The target is a putative nucleotidyltransferase: MQVEELRNIILKALSDLNIQKVILFGSYSKGCQTSDSDIDLLVVTNDDFMPDSFMQKMAIKTKISKALGVLREVSDIDLIVHTKPMYERFLKLDSGFKRELLKTGTILYEANNA

The starting binder is a nanobody, numbered sequentially along its chain: EVQLVESGGGLVQPGGSLRLSCAASGFSFTIRDVIGWVRRAPGKGEELVARLFLYFGITSYADSVKGRFTISADISKNTAYLQMNSLRVEDTAVYYCAKVGGPRAFYLEGFAYWGQGTLVTVSS

This is the structural model for those sequences.
């Protein structure tokens, strides 16, 4: 109930935005969440550019964070936002976080316009 | 002071229907509210049977009631509802209307405002 309900709410909240992918990770994705757990999300936008300043990075994240604003009032959300090139670079890294995300993450949404 | 007042409970035969109402007093429901119906059967703990995220228009149900119960709200009447169809003896419980009061909307402990309850008895 919680993960499917959460999926439906997140997709509704982001429905007016051009999103490539949404991944749930952390305790919610592993089914070990408690009432004290954050909802951990990675959102990949359909933007084709690599941000080249902190301000560009923050602008992209702010757009997604605002769309999730009402959900954030009633849930604790930890949000990571990538453009497509950022996500592609992330996938090429050899990091513990990438390996954990790919191993245990749950894809809530993926666009089909490939 | 937030107060929720349930009504519409009673005695009904198996297969019957009831509609519970929950009137808010001392405040108004807003589009940002999350509302739930919780039941407590004799000798059992609390079960969240239905939840409504008003802003998103998204409902969810316990597996035990899915397809039979429908949660709704009419903000203009400051009232939430639980339509209960195809009632079974195991649906006998005190039903509470509840509202989320913090950042734990996916958990029973996030429901901070509760009504007094209304008794539903399903019996031949």
């Amino acid at each position: 109930m919680q993960v499917e309900e959460l999926r439906n709410i997140i997709l509704k909240a982001l429905s007016d935005l051009n999103i490539q992918k949404v991944i749930l990770f952390g305790s919610y994705s592993k089914g070990c969440q408690t009432s004290d757990s954050d909802i951990d999300l990675l959102v990949v936008t359909n933007d084709d550019f690599m941000p080249d300043s902190f301000m560009q990075k923050m602008a992209i994240k702010t757009k997604i964070s605002k769309a999730l604003g009402v959900l954030r009032e009633v849930s604790d959300i930890d949000l990571i936002v990538h453009t497509k090139p950022m996500y592609e670079r992330f996938l090429k890294l050899d990091s513990g976080f990438k390996r954990e995300l790919l191993k245990t993450g749950t894809i809530l949404y993926e666009a089909n316009n490939a | 002071e937030v107060q929720l007042v349930e009504s519409g409970g009673g005695l009904v035969q198996p297969g019957g229907s009831l509609r519970l109402s929950c009137a808010a007093s001392g405040f108004s429901f807003t589009i940002r509210d999350v509302i739930g119906w919780v039941r407590r059967a004799p000798g059992k703990g609390e079960e969240l049977v239905a939840r409504l995220f008003l802003y998103f228009g998204i409902t969810s149900y316990a597996d035990s009631v899915k397809g039979r119960f429908t949660i709704s709200a009419d903000i203009s009447k400051n009232t939430a509802y639980l339509q209960m169809n195809s009632l079974r003896v195991e649906d006998t419980a005190v039903y509470y209307c509840a509202k989320v009061g913090g950042p734990r909307a996916f958990y029973l402990e996030g429901f901070a405002y509760w009504g007094q309850g209304t008794l539903v008895t399903v019996s031949s």

Every structure and binding effect described here is a computational prediction, not a measurement.

What happens when P103K puts a lysine into the binder's CDR3 loop?

Prediction: The mutant ranks far higher than the start and becomes the incumbent, the design on which further changes are made. The proline rests against target S75 alone. The lysine lies along target V74, S75 and D76 and forms a salt bridge with D76, so its reach and positive charge probably both contribute.

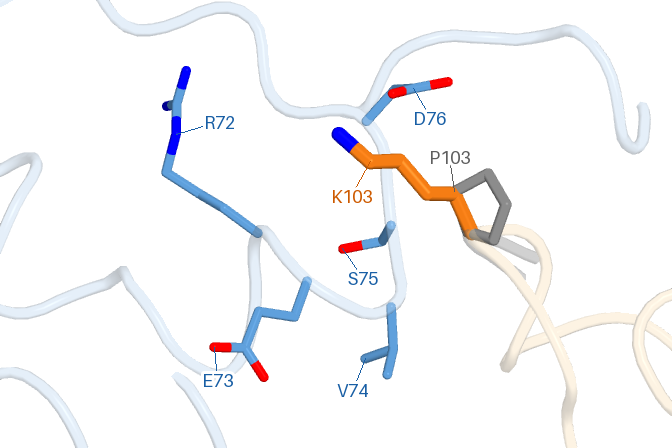
P103K beside target R72 to D76, with the old side chain gray, the new one orange and target residues blue. Dashes in these pictures mark polar contacts in a single prediction; the text goes by what most predictions agree on, which may be fewer bonds.

How does the opposite charge, K103D, fare at the same position?

Prediction: It is far inferior by the score, and K103 stays. The binder can no longer be placed reliably on the target. Aspartate cannot replace the salt bridge to target D76 and would bring two negative charges together, a likely cause of the drop.

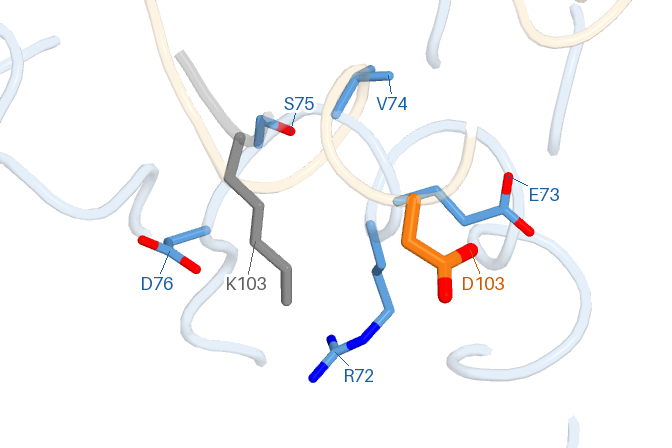
K103D laid onto the earlier design's pose, near target R72 to D76.

In CDR2, what does F53S do by exchanging an aromatic ring for a small polar group?

Prediction: This mutant ranks far lower than the incumbent. Binder F53 lies against E5 and I9 on a target helix, whereas the serine version finds no dependable binding position. Serine is presumably too short and too polar to cover the hydrophobic I9.

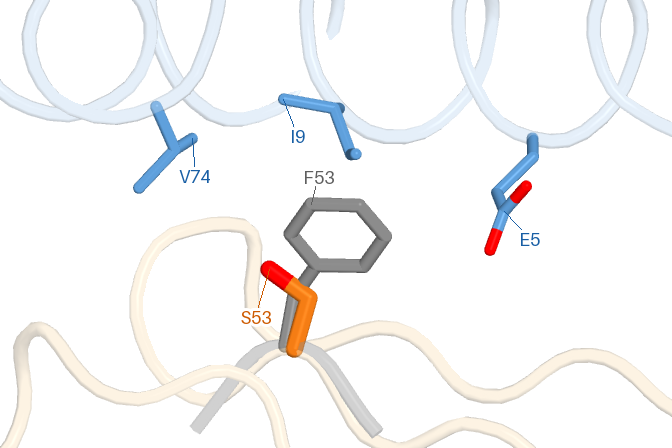
F53S overlaid on the earlier pose, with target E5, I9 and V74.

Suppose CDR1 and CDR2 change together, as R32S/Y55F. Where does the pair rank?

Prediction: Far lower, and neither change is kept. In the incumbent, R32 forms a salt bridge with target E73, and Y55 touches target V70. The mutant's placement is uncertain. Losing the charge pair is a plausible cause, but the tyrosine's hydroxyl disappears too, and the two effects cannot be separated.

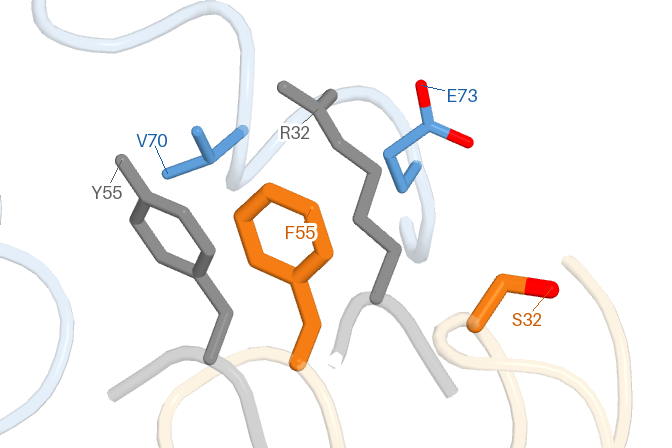
R32S/Y55F with target V70 and E73.

What about I58V/A105R, which shortens a CDR2 side chain and lengthens one in CDR3?

Prediction: By the score, the pair is far inferior to the incumbent. Binder I58 contacts target N8 and I9, while A105 sits against target V74 and shares a backbone hydrogen bond with it. No convincing complex emerges for the mutant. Arginine might crowd that close backbone pairing, though this mutant alone cannot assign the blame.

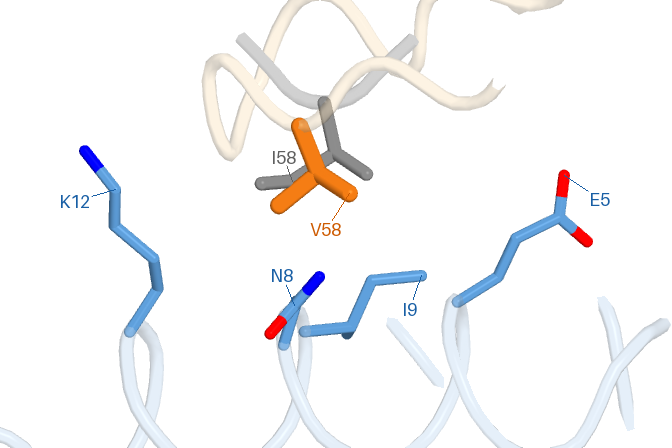
The I58V change of the pair, near target E5, N8, I9 and K12.

Can branched aliphatic side chains stand in for two aromatic ones, as in F56V/Y107I?

Prediction: The mutant ranks far lower and is set aside. F56 in CDR2 covers a largely hydrophobic patch made of target I9, K12, A13, V70 and L71. Y107 in CDR3 hydrogen-bonds to target Y28 and the backbone of T34. Valine has less reach, and isoleucine has no side-chain group for hydrogen bonding. Either loss could explain why the binder has no settled position.

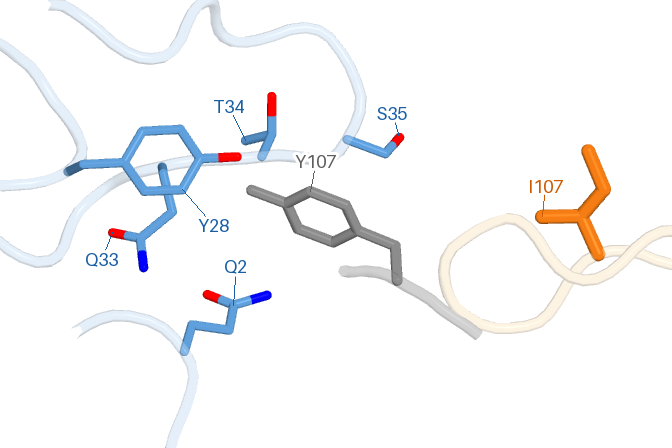
Y107I laid onto the earlier pose, among target Q2, Y28, Q33, T34 and S35.

How does a similar exchange, Y55I, turn out on its own in CDR2?

Prediction: Isoleucine is far inferior by the score, so Y55 remains. The tyrosine's only steady partner is target V70, yet the mutant cannot be positioned with confidence. The flat ring may fit where a branched side chain does not, but that modest contact hardly explains so large an effect.

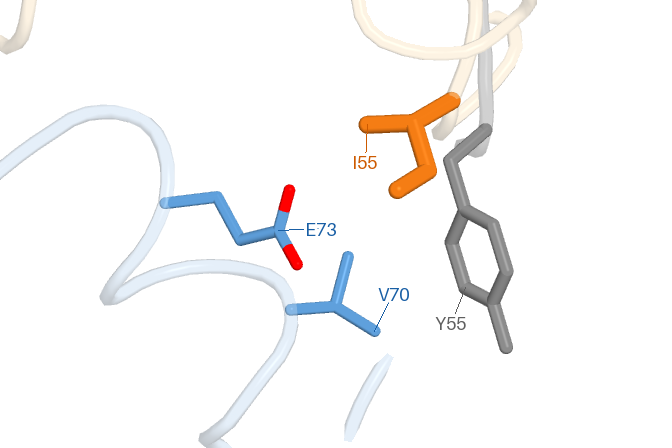
Y55I beside target V70 and E73.

What follows from adding a single methyl group to CDR3 with G102A?

Prediction: The mutant ranks lower, and glycine is retained. Both residues only graze target E73 and V74, and the differences appear elsewhere. Binder R32 shifts its packing from target E73 to V70, binder K103 shifts its packing from target D76 to E73, and binder E109 loses its hydrogen bond to target S35. Glycine may allow a loop shape that alanine disturbs.

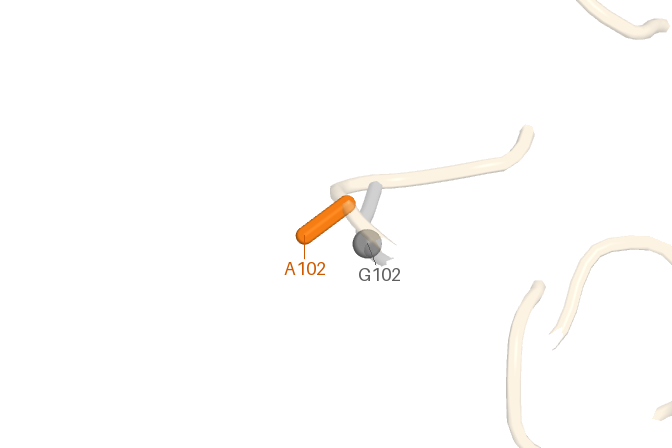
G102A, with no target residue near enough to be drawn.

Back in CDR2, how does F53I do, keeping a hydrophobic side chain but removing the ring?

Prediction: It ranks far lower than the incumbent. The phenylalanine's contacts with target E5 and I9 give way to an uncertain binding arrangement. Since serine and isoleucine both fall far short here, hydrophobicity alone seems insufficient, and the ring's size or shape probably matters.

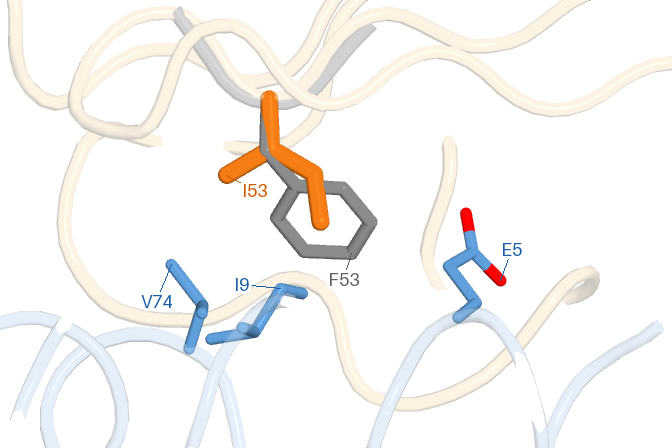
F53I superimposed on the earlier pose, with target E5, I9 and V74.

What does I58V do when it is the only change?

Prediction: It is superior by the score, and the new incumbent carries P103K/I58V. Valine touches target N8 and I9 just as isoleucine does, so the contacts do not explain the gain. The result does point to A105R as the damaging member of the earlier pair.

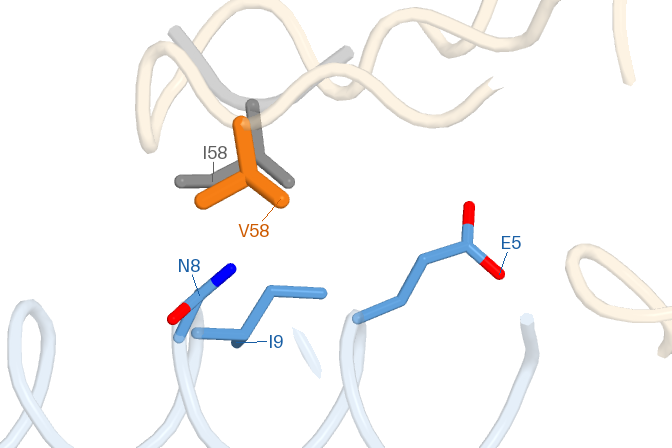
I58V next to target E5, N8 and I9.

Where does A105Y/Y107N land, adding a ring at one CDR3 position and removing one at another?

Prediction: Far lower in the ranking, leaving the incumbent in place. The mutant has no well-defined position on the target. Tyrosine may be too bulky where A105 meets target V74, and asparagine may be too short to reach Y28 and T34, the target partners of Y107. Neither change is isolated here.

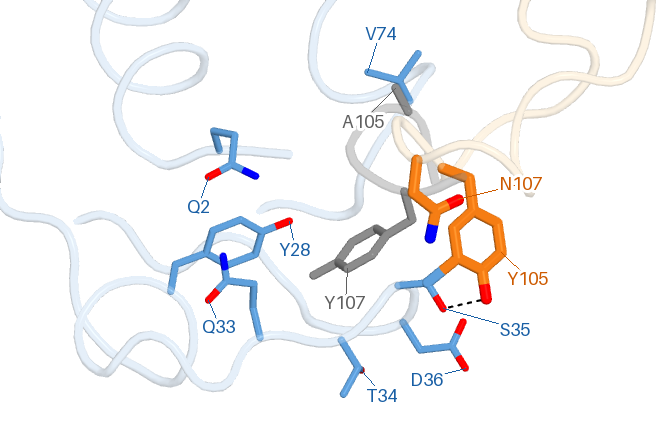
A105Y/Y107N with target Q2, Y28, Q33 to D36 and V74.

Consider two chemically conservative changes, F56L/E109Q, in CDR2 and CDR3. What is their joint effect?

Prediction: Together they are far inferior by the score, and both are dropped. The incumbent's F56 spans target I9, A13, V70 and L71, and its E109 touches target S35. The mutant's contacts cannot be read reliably. Leucine may cover the hydrophobic patch less fully than the ring, although removing the charge at 109 could also matter.

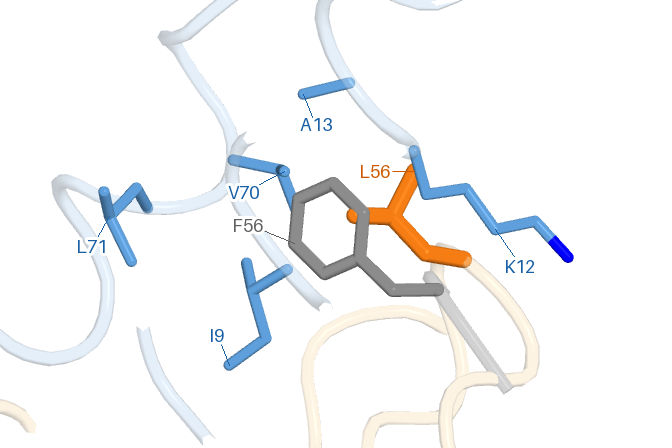
F56L among target I9, K12, A13, V70 and L71.

How does a smaller polar ring, Y107H, compare with tyrosine?

Prediction: The two rank about level, and the incumbent keeps Y107. Histidine preserves the hydrogen bonds to target Y28 and the T34 backbone and still lies against T34 and S35, while giving up packing against Q2 and Y28. A ring that can hydrogen-bond appears to supply much of what this site needs.

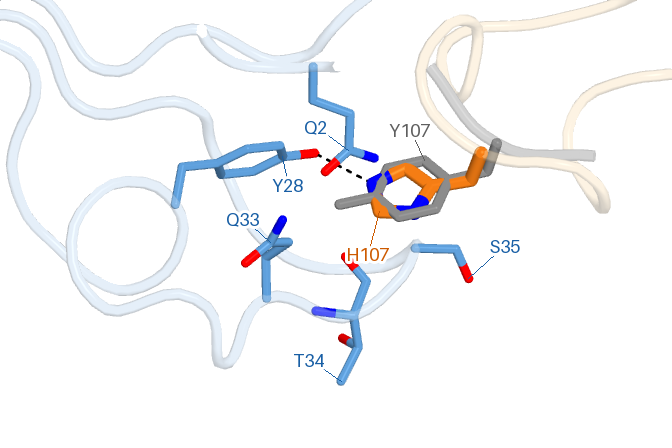
Y107H with target Q2, Y28 and Q33 to S35.

And what if the same position takes a carboxylate, with Y107D?

Prediction: Aspartate ranks far lower and is not adopted. Where tyrosine nestles against target Q2, Y28, T34 and S35, this mutant yields no trustworthy arrangement. Polarity alone is apparently not enough: aspartate is short and charged, has no ring, and normally cannot donate a side-chain hydrogen bond.

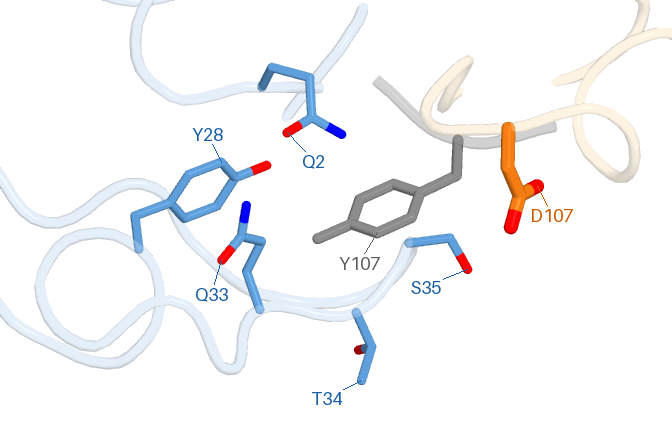
Y107D near target Q2, Y28 and Q33 to S35.

What does reversing a charge in CDR1, with R32D, do to the ranking?

Prediction: The mutant is far inferior to the incumbent by the score. R32 rests on target V70 and pairs with E73, whereas the aspartate version has no clear binding position. A short acidic side chain would forfeit that salt bridge and probably repel E73.

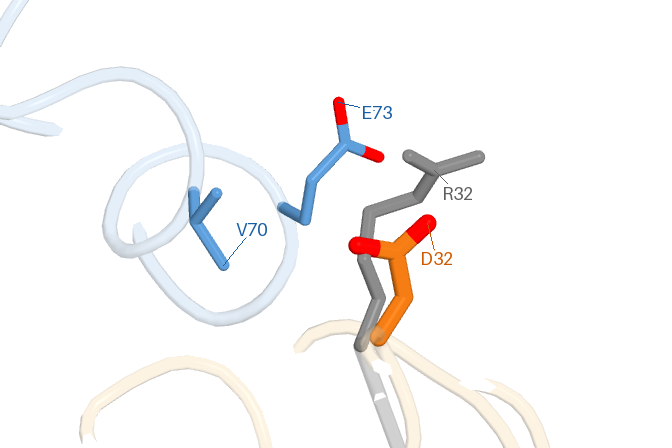
R32D beside target V70 and E73.

Does it matter which basic residue sits there, as in R32K?

Prediction: The ranking is essentially unchanged, so R32 stays. Lysine keeps the salt bridge to target E73 and lies against both V70 and E73. Elsewhere, binder F53 and V58 pick up contact with target E5, and K103 with target V74, without a clear benefit. Positive charge on a long side chain seems to count for more than arginine's particular shape.

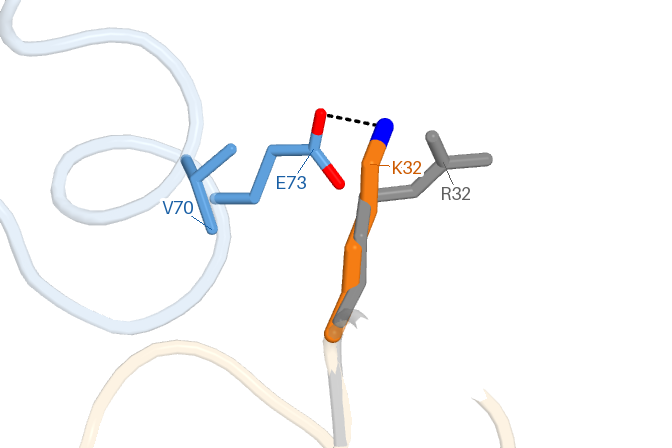
R32K with target V70 and E73.

How does CDR2 respond to V58H, a polar ring in place of a small branched side chain?

Prediction: Histidine ranks far lower, and valine is kept. V58 fits against target N8 and I9, but with histidine the binder's placement becomes doubtful. Given that valine also outranks isoleucine, this spot on the target helix may prefer a compact nonpolar group.

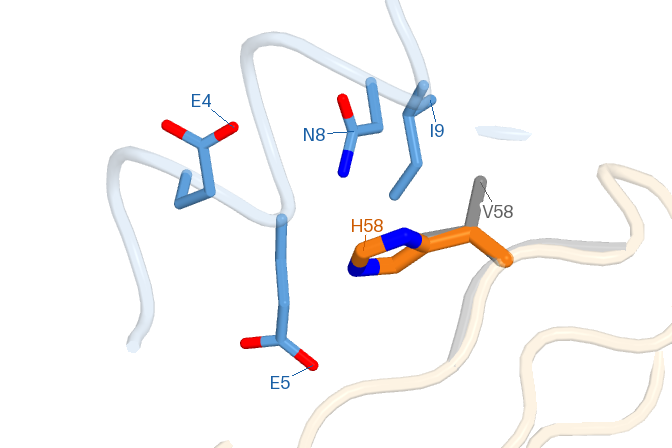
V58H laid onto the earlier pose, by target E4, E5, N8 and I9.

What comes of L54I/Y107W, an isomer swap in CDR2 combined with a larger ring in CDR3?

Prediction: The pair is superior by the score and becomes the incumbent. Binder position 54 has no lasting target contact before or after. W107 retains the tyrosine's packing partners and the hydrogen bond to target Y28, loses the bond to the T34 backbone, and extends to Q33. Binder F106 also gains contact with target E5. The broader ring is a plausible source of the gain, but an indirect contribution from L54I cannot be excluded.

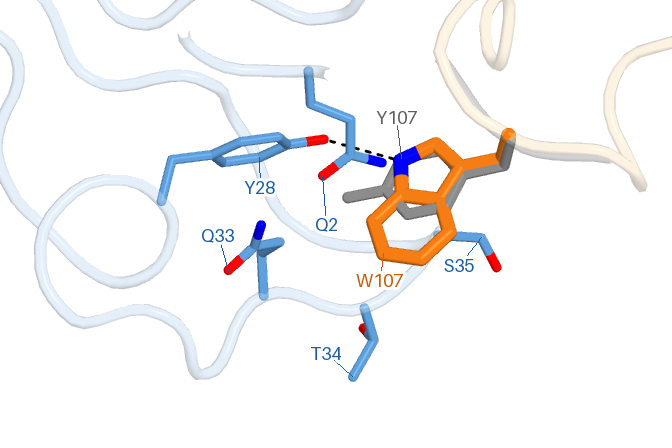
Y107W among target Q2, Y28, Q33, T34 and S35.

The best design overall carries L54I/I58V/P103K/Y107W, ranks far higher than the start and has a confidently predicted interface: EVQLVESGGGLVQPGGSLRLSCAASGFSFTIRDVIGWVRRAPGKGEELVARLFIYFGVTSYADSVKGRFTISADISKNTAYLQMNSLRVEDTAVYYCAKVGGKRAFWLEGFAYWGQGTLVTVSS

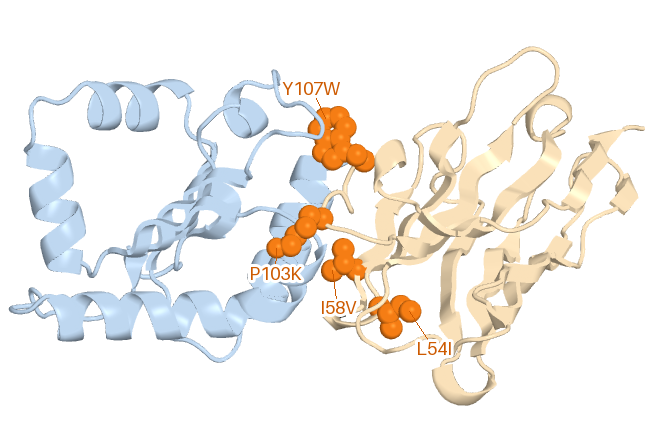
The whole final complex, with the target pale blue, the binder pale orange and side chains that differ from the start as orange spheres.

What, then, does this target want from a binder? The predictions favor long, positively charged side chains facing its acidic residues: lysine at binder 103 for target D76, and arginine or lysine at 32 for target E73. Along the target's helices they favor aromatic rings at binder 53 and 55 and a compact valine at 58. F56 appears to belong with those rings, although it is never changed alone. At binder 107 they favor a ring that can hydrogen-bond to target Y28, whether tyrosine, histidine or the tryptophan that ranks highest in company with I54.

Small residues suit binder 102 and 105, where CDR3 runs close to target V74. The modelled interface also includes salt bridges from binder R51 to target E5 and from R104 to target D36, along with broad packing by binder F106, though no mutant tests these.

The predictions argue against acidic residues at 32, 103 or 107, against removing the rings at 53 or 55, and against added bulk at 58, 102 and probably 105.